# A minibinder against a bacterial lipoprotein

A phenylalanine on a short helix of the target, a bacterial lipoprotein, sits among several side chains of a 94-residue minibinder. Nearby, a target tyrosine and some acidic residues face the binder's third helix. All structures and binding outcomes here are computed, not measured.

Target sequence: MSALLRNSGVLLLALGLAACQPPEPPVLAPAAKATTQPVQQAANDDLDPMARTPIVDAPSEEGTSGDDAPAVASVALDHAGDVLVGQHMTDLKALGPWKAQGAKEFFEGDCEYYDGKGLPPGVSMMTDDDRVVRFDLKPGDEPELPVEQPGPFGLRIGMTRAQAMAQFPKPPVSSPHAYDGDQGEYLTWQDPGSDLGIRLELFEGKVTRMYWGTSDAIELIEGCA

Starting binder sequence: MKEKIELDASNPEDLERLARLAEEDPEAPVILVIDGISPEEALEILFEIPGELKVLVELPPDAREDEIELRRKLRKVPGKSSSIFFRRREERKR

Folding the sequences together gives this model.
Amino acid sequence: MSALLRNSGVLLLALGLAACQPPEPPVLAPAAKATTQPVQQAANDDLDPMARTPIVDAPSEEGTSGDDAPAVASVALDHAGDVLVGQHMTDLKALGPWKAQGAKEFFEGDCEYYDGKGLPPGVSMMTDDDRVVRFDLKPGDEPELPVEQPGPFGLRIGMTRAQAMAQFPKPPVSSPHAYDGDQGEYLTWQDPGSDLGIRLELFEGKVTRMYWGTSDAIELIEGCA
Amino acid sequence: MKEKIELDASNPEDLERLARLAEEDPEAPVILVIDGISPEEALEILFEIPGELKVLVELPPDAREDEIELRRKLRKVPGKSSSIFFRRREERKR
């Protein structure tokens, strides 16, 4: 009893914020460790120039081209562009400025999301105690939609279930979506060689969002709440 | 340090203020209390919130099923920002 009081200063009375992220074990997918590191890009360099592209005849560029916006940035389970899982926000100032989405203004916990042009288009980063733990990719409201930005393994918003299944290094674990019943699904892949993973959310058989980073962070289906 | 702006979704003047904040001060953190309106009415309001505005939706303590329904329906809207957060109010301590 008494020893718990100190810990229960945290919350006891069983009111948990824990209600927000209980389901850790049932969606675990520890399989796919032995493979090459998925971080590497199996084929998912930015463009996969080996796959097949004839280089569009490089050149009759007329004047300044209008493709100066970068279409995609490099991602893998441990990063999004130049931002790495595990970095502290103080180490990211040069890639800033960063705009907090606001979880720390509303909640007293350590979780926060940041947006900024130092991230690939459509990507936000989640921090815990000011250290990057996860990246989220989803469609936004902006005119230049981030649909072209792939996630790890070349996964993309809008893929069908079959297309997404084909991109994982090993089969992910499927589980029902917490809110969407039989119309929604999680596909979760955990790297057996690290504490990193990725979860896709599907609705009606299409990828609608994804997030990757530390294994604990990708279990938070409500993000910072 | 920004002050949070608390608005009551059942109050028409507060809804007008919400719409003005979205255009005039999208950095303002807003707590939108939806006690006293139906989940359908809340959803209509939430669909119209622009993605730039940071909003915490606060529900009554016993509204767990309403929270789940709102989260589920909002997640089906492609392109909508996820700057909307949810919390059920805790019971007052006594």

That phenylalanine is the target's Phe106, and the tyrosine is its Tyr179. Every mutation is in the binder, and each design is made from the running best, initially the starting sequence.

## The Phe106 patch and the acidic flank

The binder bearing K4E is predicted to stick to the target far worse than the running best. Lys4 lies against target Phe106 and donates a hydrogen bond to the backbone of target Glu105. With glutamate, no reliable pose emerges. A carboxylate cannot donate that bond and may be repelled by Glu105.

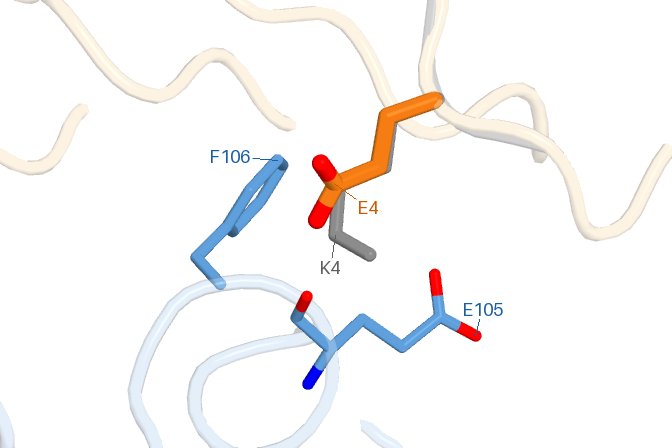
K4E is laid onto the earlier pose beside target Glu105 and Phe106, with the old side chain gray, the new one orange and target residues blue. The close-ups each come from a single predicted structure, whose polar contacts are dashed; only those that persist from model to model count as bonds in the text.

Carrying R71V, the modelled binder greatly underperforms the running best. Arg71, in the third helix, rests on target Tyr179, forms a salt bridge with target Glu222 and hydrogen-bonds to the backbone of target Ala225. Short, uncharged valine can supply neither polar interaction, which may be why its placement on the target is uncertain.

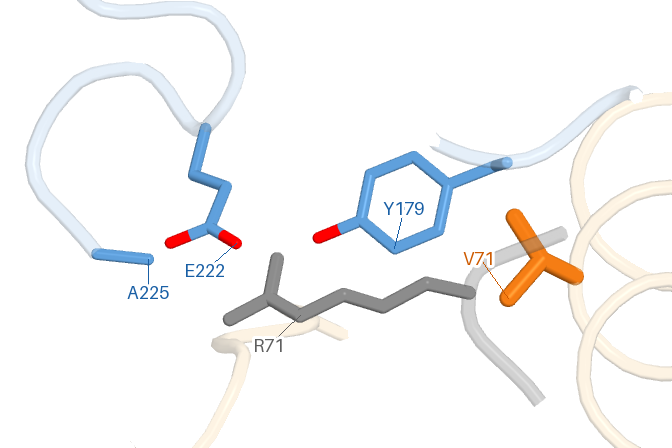
R71V is shown with target Tyr179, Glu222 and Ala225.

In this model, E52K/L56K appears to leave the binder much worse at binding. Loop residue Glu52 has no stable contact, whereas Leu56, in the third strand, meets target Phe106 and Phe107. The variant finds no convincing pose. Burying a charge against two aromatic rings is the likelier cause, although the mutations are not tested separately.

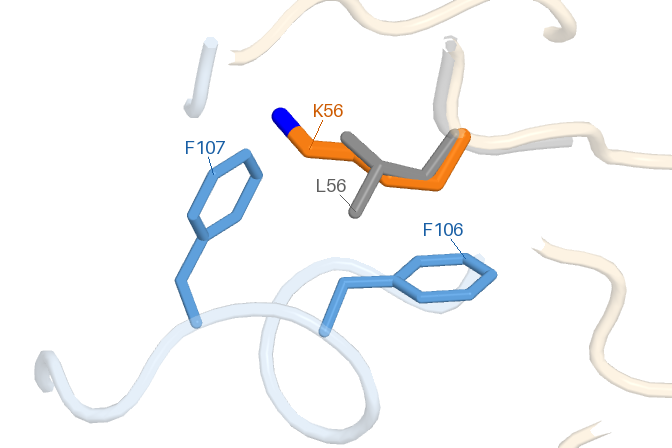
L56K is laid onto the earlier pose beside target Phe106 and Phe107.

## The helices and the central strands

Given A22K, the variant is expected to surpass the running best in binding. Position 22 lies in the first helix, where neither alanine nor lysine keeps hold of the target, so the contacts do not explain the gain. A22K is carried forward.

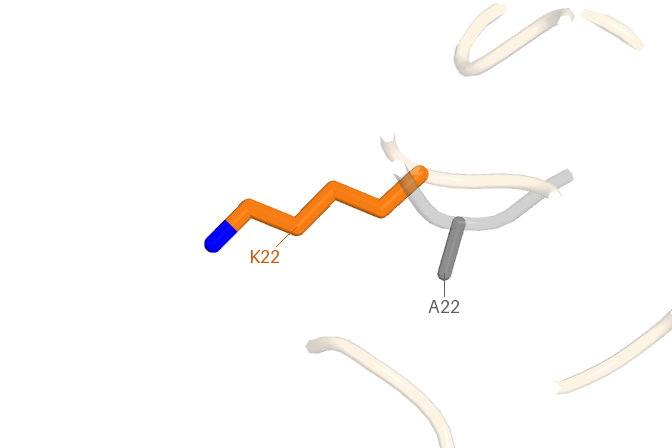
A22K is shown with the old binder laid onto the new pose and no target residue close enough to draw.

Set against the running best, the R64E variant has about the same predicted binding. The pose moves, but neither residue at this third-helix position makes a lasting contact, which may be why reversing the charge is tolerated. Arg64 stays.

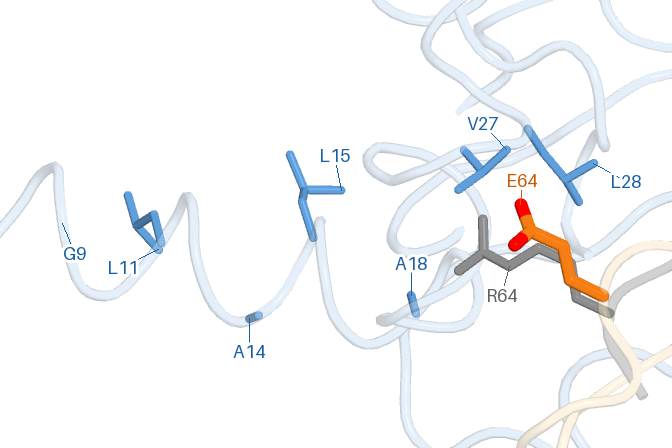
R64E is shown with target residues including Leu11, Leu15, Val27 and Leu28.

Computationally, the binder carrying K54R/F85A binds very unfavorably compared with the running best. Lys54, in the third strand, lies along target Gln101 and Phe106. Phe85, in the fourth, nestles among target Gln101, Gly102, Ala103, Phe106, Phe107 and Ala225. The variant has no dependable pose. Alanine probably leaves a cavity where the ring was, though the bulkier arginine may also contribute.

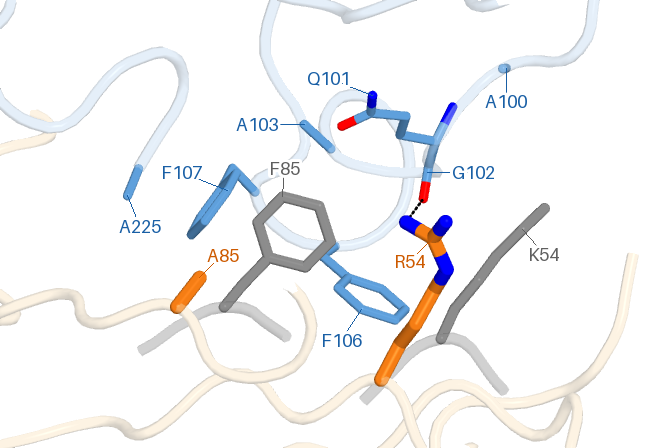
K54R/F85A is shown with target residues including Gln101, Phe106, Phe107 and Ala225.

With E69P/F85D, the binder is predicted to hold the target far less well than the running best, and cannot be placed reliably. Aspartate puts a charge into the largely nonpolar site that Phe85 fills. Glu69 has no regular target partner, but proline could distort the third helix, so either mutation might be responsible.

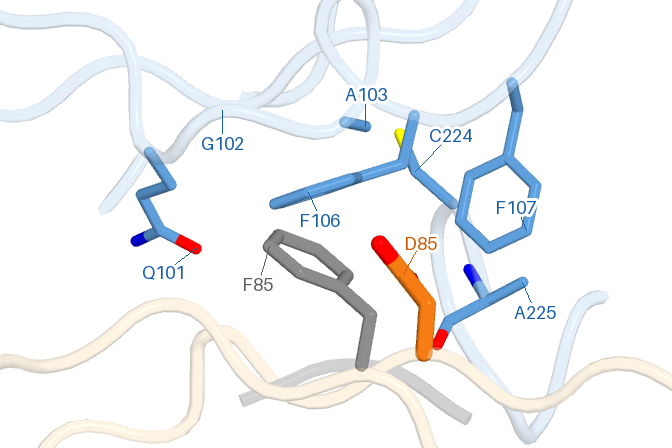
F85D is laid onto the earlier pose among target residues including Ala103, Phe106, Phe107 and Ala225.

## The sheet facing the target helix

The design carrying P29L outperforms the running best in modelled binding. In the second strand, both proline and leucine touch target Glu105 and Phe106, but the pose adjusts and the binder's Lys54 gains a hydrogen bond to the backbone of target Ala100. Leucine may fit the ring better, or make a more regular strand by restoring a backbone NH. P29L is carried forward with A22K.

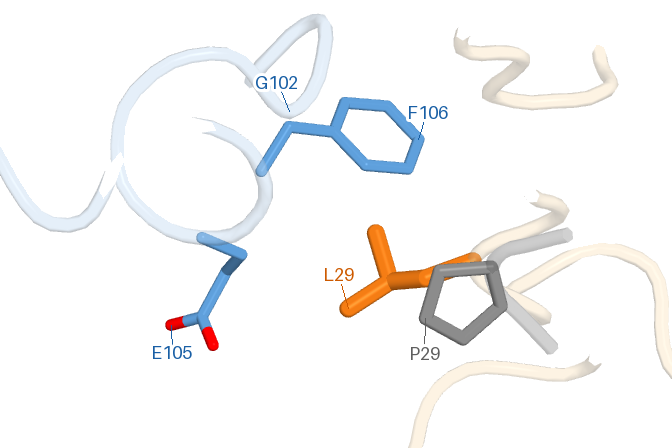
P29L is shown with target Gly102, Glu105 and Phe106.

K54M/R71M appears, in the model, to leave the binder far worse at binding, without a trustworthy pose. Methionine keeps a long nonpolar chain, but cannot reproduce the bond from Lys54 to target Ala100 or the salt bridge from Arg71 to target Glu222. This suggests that at least one of those charged tips matters.

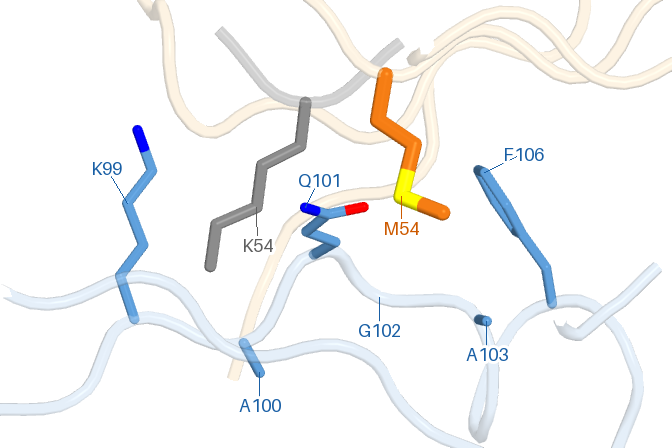
K54M is shown with target residues including Ala100, Gln101 and Phe106.

Given V55M/L56V, the variant is expected to fall far short of the running best. Position 55 only grazes target Phe106 in either form. Leu56 reaches both target phenylalanines, whereas valine reaches only Phe106. In the altered pose, the binder's Arg87 picks up contact with Phe107, without rescuing the result. Lost reach at 56 is a plausible cause, though methionine at 55 could also disturb the fold.

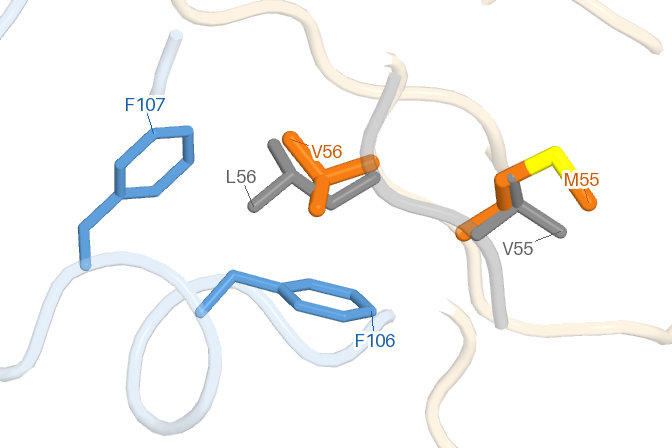
V55M/L56V is shown by target Phe106 and Phe107, with the old binder laid onto the new pose.

## The loops and the rim of the interface

The E48Q variant is set against the running best, and its computed binding is much the same. The pose changes, but this loop position stays free of persistent target contact with or without its charge. Glu48 is retained.

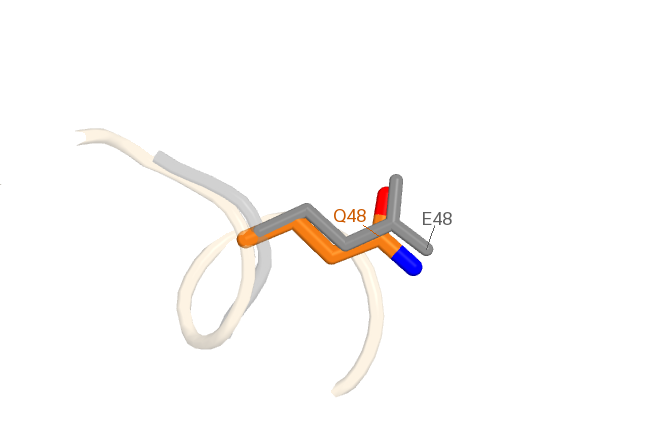
E48Q is shown with no target residue near enough to draw.

By computation, the binder carrying E52D/I68V binds comparably to the running best. Position 52 trades a backbone hydrogen bond with target Lys99 for a salt bridge to it. In the third helix, the smaller Val68 keeps contact with target Tyr179 but loses target Cys20, while the binder's Arg75 gains a hydrogen bond to the backbone of target Ile221. These changes may cancel or may each matter little, and the design is not kept.

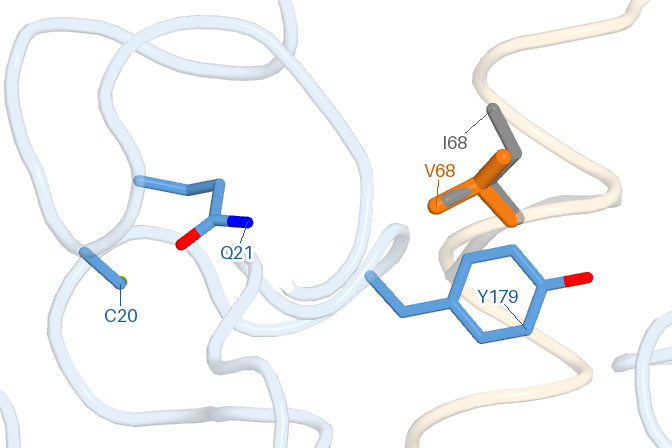
I68V is shown with target Cys20, Gln21 and Tyr179.

The binder bearing L29I/K54R is predicted to stick much worse than the running best. Ile29 still touches target Glu105 and Phe106, and Arg54 still lies along target Gln101 and Phe106, but the pose moves and the bond to target Ala100 disappears. Arginine may have the charge without the geometry, or isoleucine's branch near the backbone may alter the fit. Both designs containing K54R fare badly, but neither isolates it.

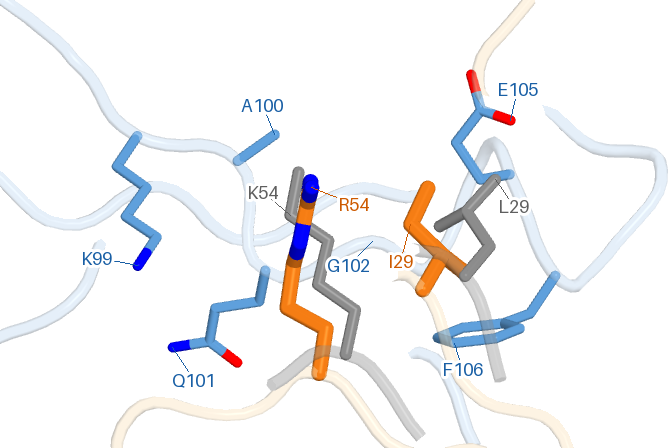
L29I/K54R is shown with target residues including Ala100, Gln101, Glu105 and Phe106.

Carrying E91W, the binder roughly matches the running best in predicted binding. Neither residue in this loop near the C terminus settles against the target, so the large ring seems to have nothing to grip. The bond from binder Arg75 to target Ile221 appears again, with no evident benefit. Glu91 stays.

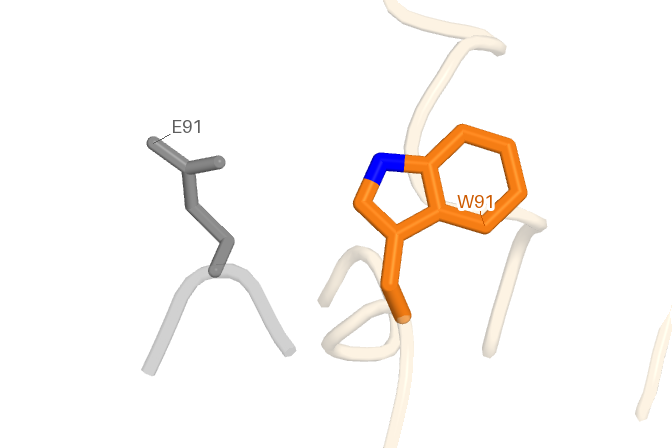
E91W is shown with the old binder laid onto the new pose and no target residue within drawing range.

In this model, I49P/E52D appears to leave the binder better at binding than the running best. Loop position 49 has no stable target contact before or after, and position 52 loses its backbone bond to target Lys99, so the contacts do not account for the gain. Proline might stiffen the loop helpfully, but neither mutation is tested alone. Both are carried forward.

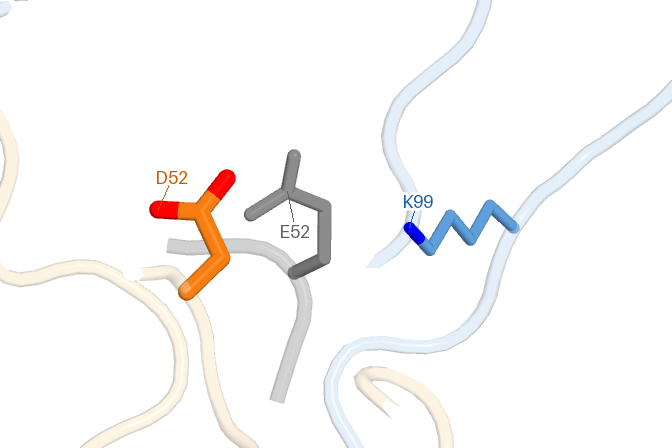
E52D is shown with target Lys99.

## The interface as a whole

The overall best design is A22K/P29L/I49P/E52D. It is predicted to bind far better than the start, with a confidently modelled interface.

Final binder sequence: MKEKIELDASNPEDLERLARLKEEDPEALVILVIDGISPEEALEILFEPPGDLKVLVELPPDAREDEIELRRKLRKVPGKSSSIFFRRREERKR

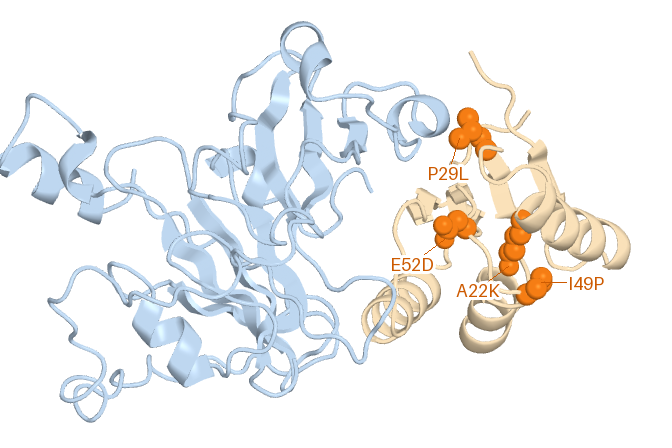
The whole final complex shows the target in pale blue and the binder in pale orange, with the side chains of A22K/P29L/I49P/E52D as orange spheres.

The predictions favor a nonpolar sheet face over target Phe106 and Phe107, built from the binder's Leu29, Ile31, Leu56 and aromatic Phe85. Beside it, the binder's Phe86 makes a backbone hydrogen bond with target Ala225.

Around that patch, they favor long, positively charged binder side chains. Lys4 reaches the target's Glu105 backbone and Glu108, Lys54 its Ala100 backbone, and Arg71 its Tyr179 and Glu222. Salt bridges from binder Glu27 to target Lys99 and from binder Arg75 to target Glu201 are present but untested. The binder's Lys22 and its Pro49/Asp52 pair are also favored, for reasons the contacts do not reveal.

The predictions disfavor an acid at binder position 4 and valine at 71. With less certainty, because the mutations come in pairs, they also argue against charged or smaller side chains at 56 and 85, and against replacing Lys54, even with arginine.